# Reshaping a minibinder against a fibronectin type-III domain-containing protein

The surface this binder covers combines exposed strands, a helical patch and several loops, with aromatic and aliphatic side chains lying among charged ones. It belongs to a fibronectin type-III domain-containing protein from Sphingobacteriaceae. All structures and binding effects described here are computed, not measured.

Target sequence: MARVKNGVNGTVSGKVGPSVFCKWKDIYYVRSLPRIKKNRKPTSGQRKNQSKFAFMQECLSSIVPFVRLGFMQYAPNRTGHNSAMSYNLRESVVFEGEHYRLDYEKFAISRGLPSPVSSAEVNQEDGHVIIRWKVDTVFRQKHGERMFRCIALLYPDNSVNPVNKVGVLQDSYLEDCEQIISLEQVPDGTTYHVYLAFLASDGSNISTDSVYLGEIIKASILSEHLR

Starting minibinder: PEELKKELEELEEEFKELLEKIQKGDPKDYTDDLKELKEEMNKLAEKLNNEHEKEEDPENKKELSRMMSDDYNAQLVIKDILEAQ

Predicted structure:
């Protein structure tokens, strides 16, 4: 049972904004961008292209650790972050009149080998999300000697308020067929889009295509925030 | 394998302590500490690989592979932190 060890009563100081909670072992750590560079000069780009680019930059800014790993081997002359930008600008942005939005089914946090997941389910129990999957037999035959580990991300639906993203970087092994993620640090009623991918932890850094597992809503009715 | 497991646990504990200090906003520059820790993790990964190649029991080989995976994972997290600085 992995729990947050530090019963931090949380001193909130300074600027507060959306961030991502990343897990390493039994520690959740926060990654935020305390100084967003505001010296964006529109040099020669069209407003529309800059708006699409700025939109995707915002979508990825707090999950750079995830896409850096998931796209690390996608293109030899690009960083994982730049590869994630290029791919998702092309594949996952929908223009709806005057606004851009994500197509969550096409949004990718990782691209590489075909996904090893033949089926998956997402459940919620006692403030935890539990992802369970089955491993594709052909993938196991071809790549079973590699030690693949889970990259999982709960990406909030950005419809109303800034909400933290939550995920794990290389926690469960592929053959464990289960990943548990704590939601204790997020408000009840939050809708999350669930993504699952894998990365080889053998020095190769080969990743798999991420799969979209649908959405969940944090469903603690006992929370006062849901009254 | 037990000695290498203990070494891995000690390096992981050192990383936990550094990560906690960084999260608290300690103004110290931890770049050299993180680089040194990553180098120690890499040296341990080489030892684990050597033992893995010598090991004939499938269950022990699997355990060594898991330790190597833990080592590489820590190195990737350290690399991510270093690149963010």
């Amino acid at each position: 049972m992995a729990r947050v060890k530090n019963g931090v009563n949380g001193t909130v100081s300074g600027k507060v904004g959306p961030s991502v909670f990343c897990k390493w072992k039994d520690i959740y750590y926060v990654r935020s961008l305390p100084r967003i560079k505001k010296n964006r000069k529109p040099t020669s780009g069209q407003r529309k292209n800059q708006s699409k680019f700025a939109f995707m930059q915002e979508c990825l800014s707090s999950i750079v650790p995830f896409v850096r790993l998931g796209f690390m081997q996608y293109a030899p002359n690009r960083t994982g972050h730049n590869s994630a930008m290029s791919y998702n600008l092309r594949e996952s942005v929908v223009f709806e009149g005057e606004h851009y939005r994500l197509d969550y089914e096409k949004f990718a946090i990782s691209r590489g080998l075909p996904s090893p997941v033949s089926s998956a389910e997402v459940n919620q129990e006692d403030g935890h999300v539990i992802i369970r999957w089955k491993v594709d037999t052909v993938f196991r035959q071809k790549h079973g000697e590699r030690m693949f580990r889970c990259i999982a991300l709960l990406y909030p639906d950005n419809s109303v308020n800034p909400v933290n993203k939550v995920g794990v970087l290389q926690d469960s092994y592929l053959e464990d067929c289960e990943q548990i993620i704590s939601l204790e640090q997020v408000p009840d009623g939050t809708t999350y889009h669930v993504y699952l991918a894998f990365l080889a932890s053998d020095g190769s850094n080969i990743s798999t295509d991420s799969v979209y597992l649908g959405e969940i809503i944090k469903a603690s009715i006992l929370s006062e925030h849901l009254r | 394998p037990e000695e290498l497991k203990k070494e891995l646990e000690e390096l992981e504990e050192e990383f936990k302590e550094l990560l906690e200090k960084i999260q608290k906003g300690d103004p110290k520059d931890y770049t050299d500490d993180l680089k040194e820790l990553k180098e120690e993790m890499n040296k341990l990964a080489e030892k684990l690989n050597n033992e893995h190649e010598k090991e004939e029991d499938p269950e022990n080989k699997k355990e060594l592979s898991r330790m190597m995976s833990d080592d590489y994972n820590a190195q990737l997290v350290i690399k991510d932190i270093l690149e963010a600085q």

The 85-residue binder makes contact through helices 1 and 3. Its Glu12, Phe15, Ala74 and Val77 surround the target's Trp24. Its Asp70 forms salt bridges with the target's Lys25 and Arg149, and its Asp80 with Arg31 and Arg68.

Each trial makes one or more swaps in the working design, the best so far. Swapped residues always belong to the binder.

## Trial 1: Glu12Asp/Leu19Ile/Leu76Val

These three swaps are computed to be unfavorable and are dropped. The variant cannot be placed reliably, so its contacts are unknown. Shortening Glu12 may strain its salt bridge to the target's Lys25. Isoleucine and valine, branched near the backbone, may fit less well than the leucines against the target's Ile27, Tyr29 and Leu69.

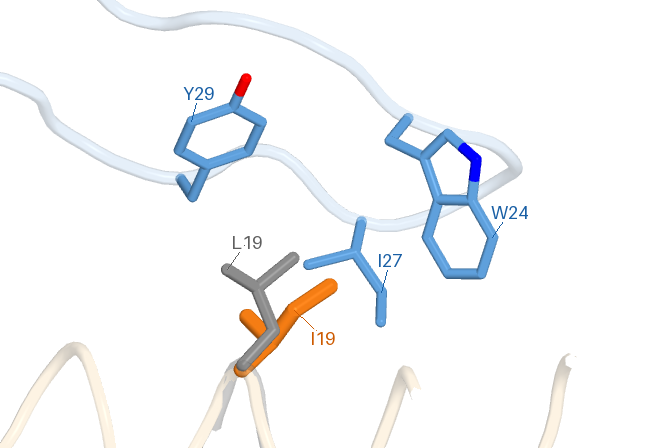
Leu19Ile near target Trp24, Ile27 and Tyr29, laid onto the earlier pose, with the old side chain gray, the new one orange and target residues blue. Here and below, any dashes link polar atoms that lie close in one sampled model; a bond that most other predictions lack is treated as absent in the text.

## Trial 2: Arg66Glu/Asp70Glu/Leu76Ala

Predicted binding is reduced, and the working design stands. Again no dependable pose emerges. Arg66, which lay against the target's Tyr173, reverses charge, and Leu76 loses most of its nonpolar surface. Glu70 stays acidic, but its extra length may misalign the salt bridges.

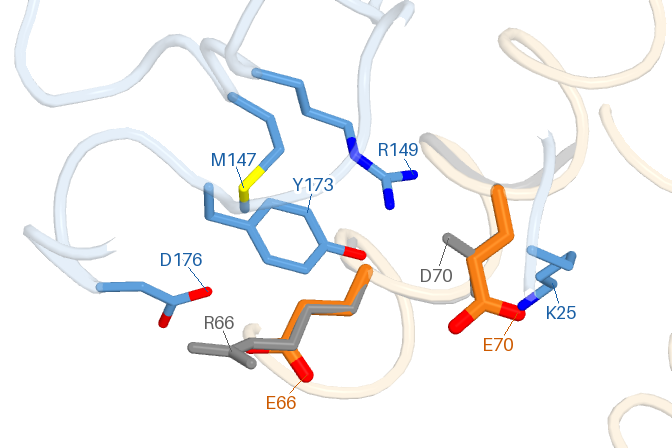
Asp70Glu and Arg66Glu, laid onto the earlier pose, near target Lys25, Met147, Arg149, Tyr173 and Asp176.

## Trial 3: Asp80Phe

This variant is predicted to bind more tightly and becomes the working design. Position 80, late in helix 3, gives up both salt bridges, and its new ring rests against the target's Pro65, Leu69 and Leu169. The binder's Lys16 also loses its bridge to Asp26. Covering a nonpolar patch appears to be worth more here than the ion pairs, which water can weaken.

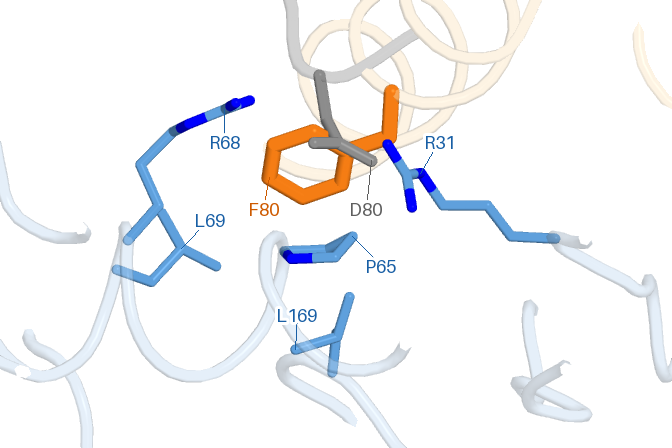
Asp80Phe among target Arg31, Pro65, Arg68, Leu69 and Leu169.

## Trial 4: Tyr72Asn

Computed binding goes up, so Asn72 is kept. The tyrosine was hydrogen-bonded to the target's Asn205, whereas the asparagine only grazes Gln170. The contacts do not explain the gain.

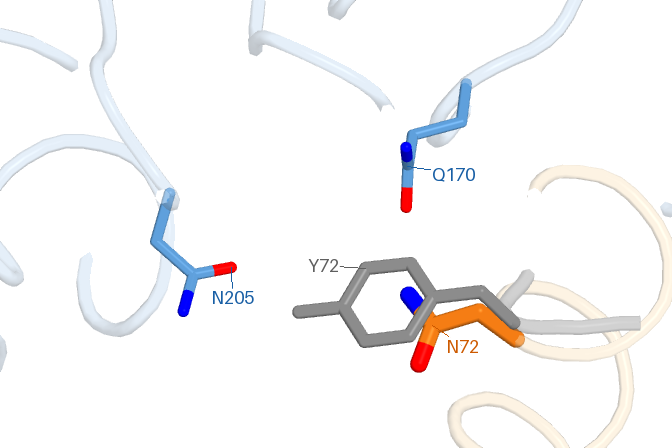
Tyr72Asn beside target Gln170 and Asn205.

## Trial 5: Ser69Gln

Predicted binding is sharply reduced, and the swap is discarded. Ser69 made hydrogen bonds to the target's Arg149 and Ser201, and the variant has no trustworthy pose. The longer side chain may lack room with the binder seated as it is.

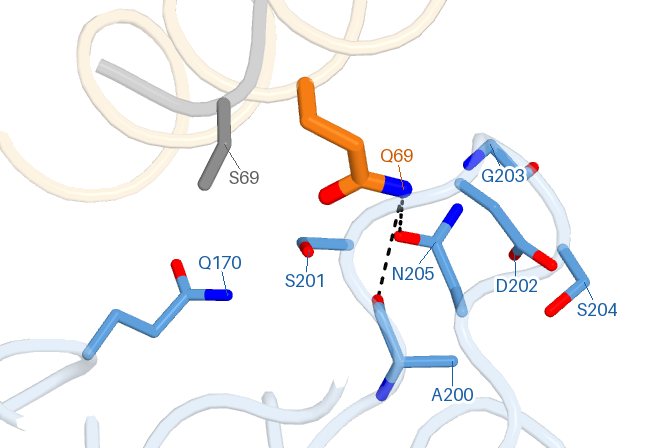
Ser69Gln near target Gln170 and the stretch from Ala200 to Asn205.

## Trial 6: Gln23Lys/Arg66Met/Ala74Leu/Val77Ile

The variant is predicted to bind more weakly and is set aside. Lys23 gives up the glutamine's hydrogen bond to the backbone of the target's Val30 and finds no lasting partner. Met66 adds contact with Tyr173, Leu74 stays on Trp24, and Ile77 loses Tyr29 as the binder moves. No single swap can be blamed.

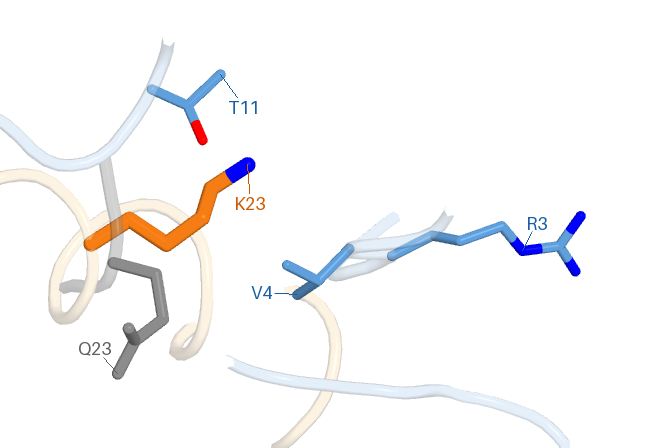
Gln23Lys, with the old binder laid onto the new pose and target Arg3, Val4 and Thr11 drawn.

## Trial 7: Val77Leu

Computed binding goes down, so valine stays. Leucine touches the same target residues, Trp24 and Tyr29, but the binder repositions and its Phe80 trades Leu169 for Arg68. With these neighbors, the extra bulk may disturb the fit.

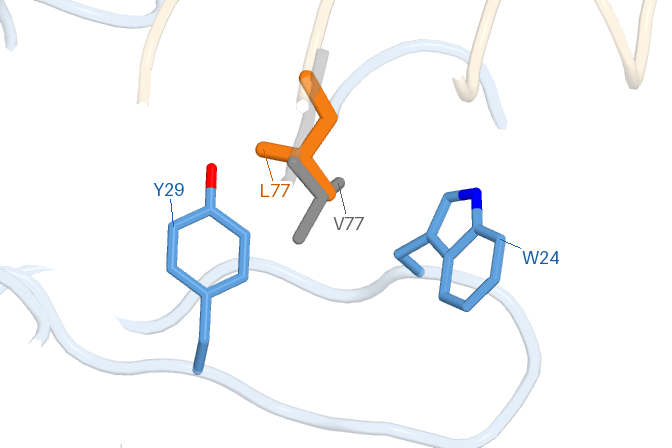
Val77Leu against target Trp24 and Tyr29.

## Trial 8: Ala74Met

This swap is computed to be strongly unfavorable and is not kept. Methionine still meets the target's Trp24, but the binder is displaced: its Glu12 leaves that ring and its Phe80 leaves Pro65. The gap at position 74 probably suits a small side chain.

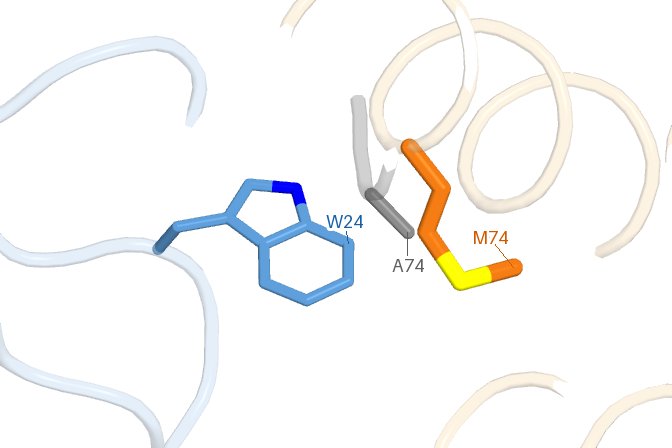
Ala74Met against target Trp24.

## Trial 9: Ser69Gln/Asn72Tyr/Asn73Val

Predicted binding is improved, and all three swaps carry forward. The binder settles differently, with Gln69 hydrogen-bonding to the target's Ser201, Asn205 and Ala200 backbone. Tyr72 now lies on the target's Leu69 and Met72. Val73 exchanges a hydrogen bond to the Gln170 backbone for packing against Trp24, Leu69 and Gln170.

Gln69 and Tyr72 each fared worse than the alternative earlier, so their value seems to depend on their neighbors.

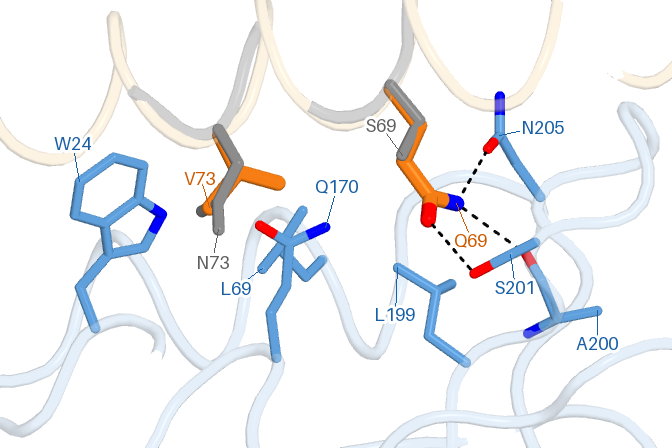
Ser69Gln and Asn73Val, with the old binder laid onto the new pose, near target Trp24, Leu69, Gln170, Ser201 and Asn205.

## Trial 10: Lys24His/Ser65Gly/Leu76Asp

Computed binding goes down steeply, and the swaps are dropped. No reliable pose is found. The binder's Lys24 and Ser65 had little contact to lose, though glycine can loosen a helix. Asp76 puts a charge where leucine covered the target's Arg68 and Leu69, a plausible cost.

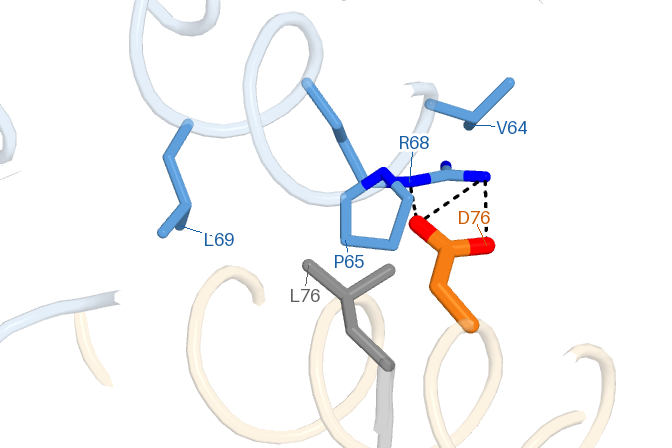
Leu76Asp near target Val64, Pro65, Arg68 and Leu69.

## Trial 11: Tyr72Leu/Val77Leu/Glu83Arg/Ala84Met

The combination is computed to be favorable and becomes the working design. Met84, at the end of helix 3, extends beyond the target's Arg31 to Leu33 and Pro34. Leu72 keeps contact with the target's Met72, while Arg83 has no stable partner. In the adjusted pose, Leu77 meets Trp24 and Pro65 instead of Tyr29. Unfavorable alone earlier, it is at least tolerated in this company.

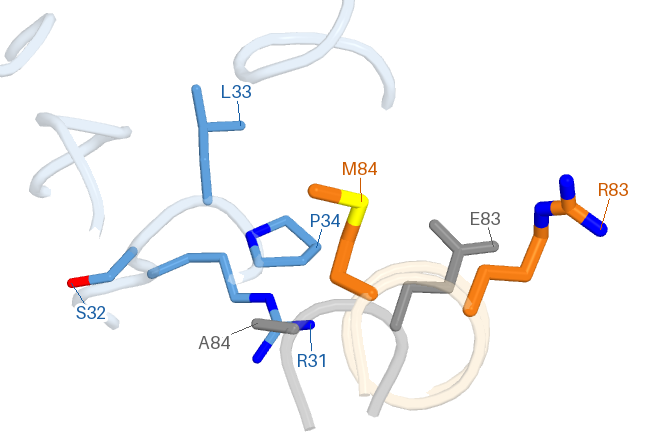
Ala84Met and Glu83Arg near target Arg31, Ser32, Leu33 and Pro34.

## Trial 12: Glu12Met/Asp70Leu/Ala74Gly

This variant is predicted to bind far more weakly and is discarded. Its placement is uncertain, but the swaps remove both acids that paired with the target's Lys25, one of which also held Arg149. Gly74 removes the methyl group touching Trp24. Nonpolar replacements probably leave those positive charges poorly compensated.

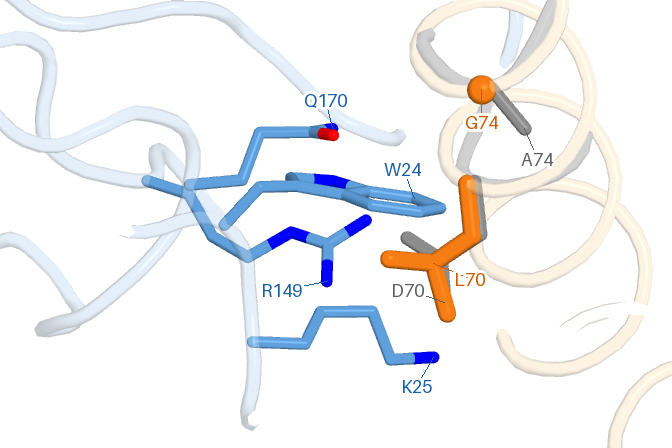
Asp70Leu and Ala74Gly, laid onto the earlier pose, near target Trp24, Lys25, Arg149 and Gln170.

## Trial 13: Glu12Arg/Leu77Gly/Phe80Glu

Predicted binding is greatly reduced, leaving the working design as it is. Arg12 loses the salt bridge to the target's Lys25, and Gly77 no longer holds Trp24 or Pro65. Where Phe80 covered the target's Tyr29, Arg31, Ser62, Val64 and Pro65, glutamate keeps only Pro65. Charge pairing and packing suffer together.

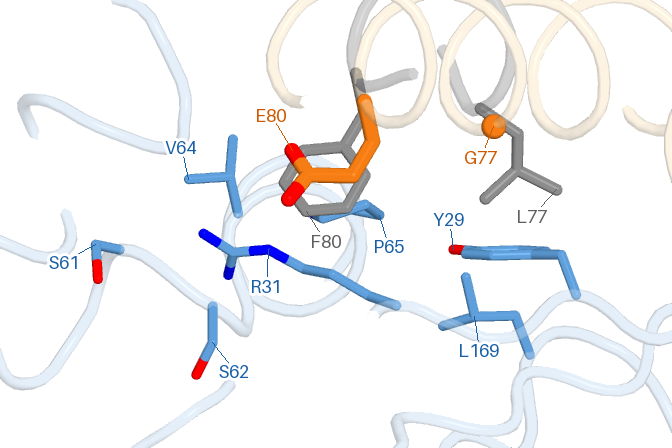
Phe80Glu and Leu77Gly near target Tyr29, Arg31, Ser62, Val64 and Pro65.

## Trial 14: Arg66Thr/Gln69Tyr/Asp70Arg

These swaps are computed to be highly unfavorable and are left behind. The model gives no credible pose. Arg66 had rested on the target's Met147. Tyrosine is unlikely to reproduce the hydrogen bonds of Gln69, and Arg70 would face the like charges of the target's Lys25 and Arg149.

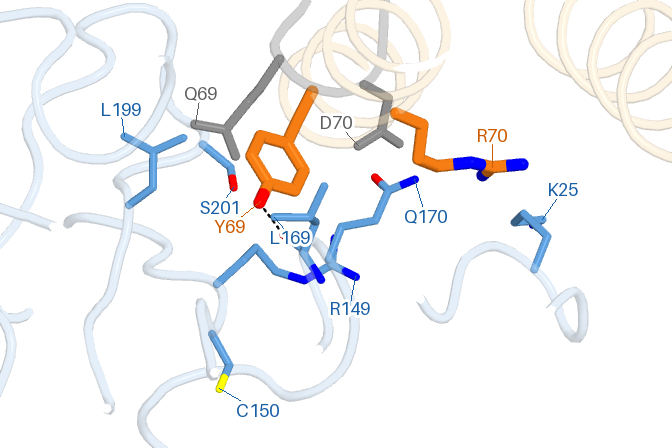
Gln69Tyr and Asp70Arg near target Lys25, Arg149, Gln170, Leu199 and Ser201.

## Trial 15: Lys62Asn

Computed binding goes down sharply, so lysine is retained. The variant cannot be positioned with confidence. Lys62 forms a salt bridge with the target's Glu145 and lies against Met147, and a short, neutral asparagine can probably do neither.

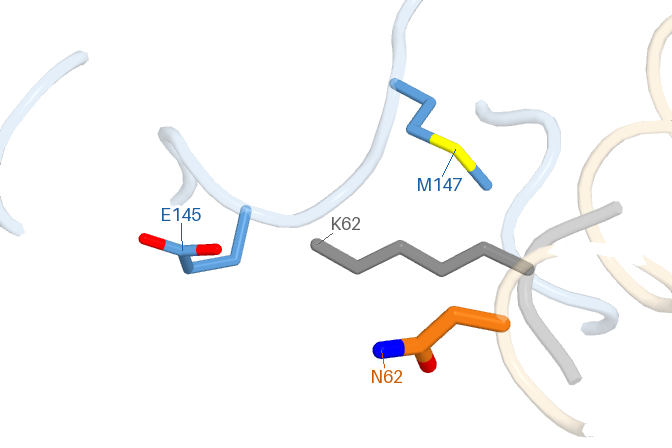
Lys62Asn, laid onto the earlier pose, near target Glu145 and Met147.

## Trial 16: Ser65Lys/Leu77Phe/Met84Leu

The variant is predicted to bind more weakly and is not adopted. Phe77 spreads over the target's Cys22, Lys23, Trp24, Ile27 and Tyr29, but the binder shifts, taking its Phe15 off Trp24 and its Lys62 off Met147. Lys65 touches the target's Gly203 instead of Asp202, and Leu84 meets Tyr29 instead of Arg31, Leu33 and Pro34. Wider contact at one position may come at the expense of others.

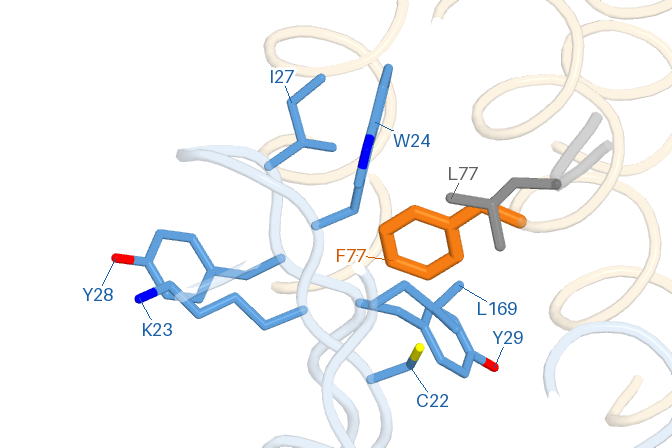
Leu77Phe near target Cys22, Lys23, Trp24, Ile27 and Tyr29.

## Trial 17: Phe15Tyr/Gln23Asn/Phe80Trp

Predicted binding is improved, and the swaps are kept. Tyr15 adds the target's Ile27 to its contact with Trp24. Asn23 hydrogen-bonds to the backbone of Tyr28 and Val30, which glutamine only brushed, and its amide is well suited to an exposed strand edge. Trp80 reaches Val20 and retains Tyr29, Ser62 and Pro65. The three share the credit.

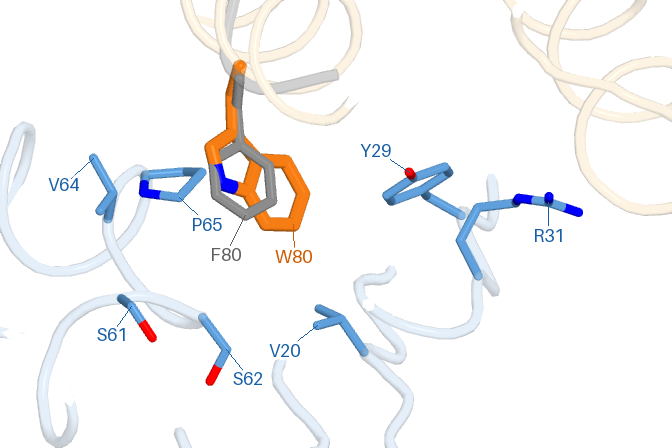
Phe80Trp among target Val20, Tyr29, Arg31, Ser62 and Pro65.

## The final design

The last variant is the best overall. It has a confidently modelled interface and is predicted to bind far more tightly than the start.

Final sequence: PEELKKELEELEEEYKELLEKINKGDPKDYTDDLKELKEEMNKLAEKLNNEHEKEEDPENKKELSRMMQDDLVAQLLIKWILRMQ

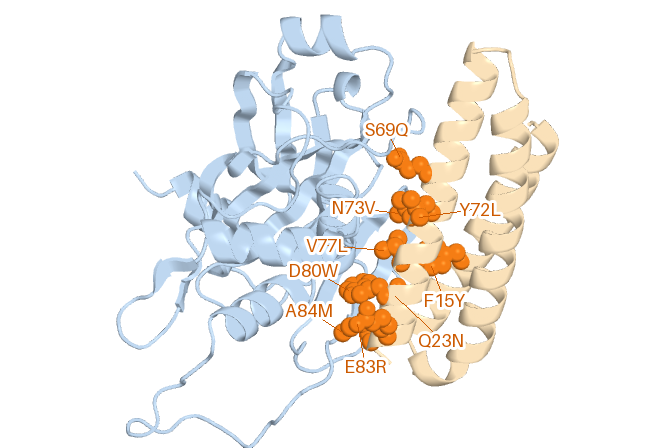
The final complex, with the target pale blue, the binder pale orange and side chains that differ from the start as orange spheres.

## What this target wants

The predictions favor a nonpolar center. Binder positions 15, 19, 73, 74, 76 and 77 cover the target's Trp24, Ile27, Tyr29, Pro65 and Leu69. Favored designs have an aromatic ring at 15, medium aliphatic side chains at 19, 73, 76 and 77, and alanine at 74. Position 80 prefers a large aromatic ring to an acid.

Around this center, the predictions favor acids at 12 and 70 facing the target's Lys25 and Arg149, and lysine at 62 facing Glu145. Amides at 23 and 69 supply hydrogen bonds, though Gln69 is favored only alongside changes at 72 and 73.

Avoid bulk at 74 and a short neutral residue at 62. Losing the acids at 12 and 70, putting charge at 76 and introducing glycine into helix 3 also look costly, although these were tried only in combinations. Positions 69, 72 and 77 are best judged together with their neighbors.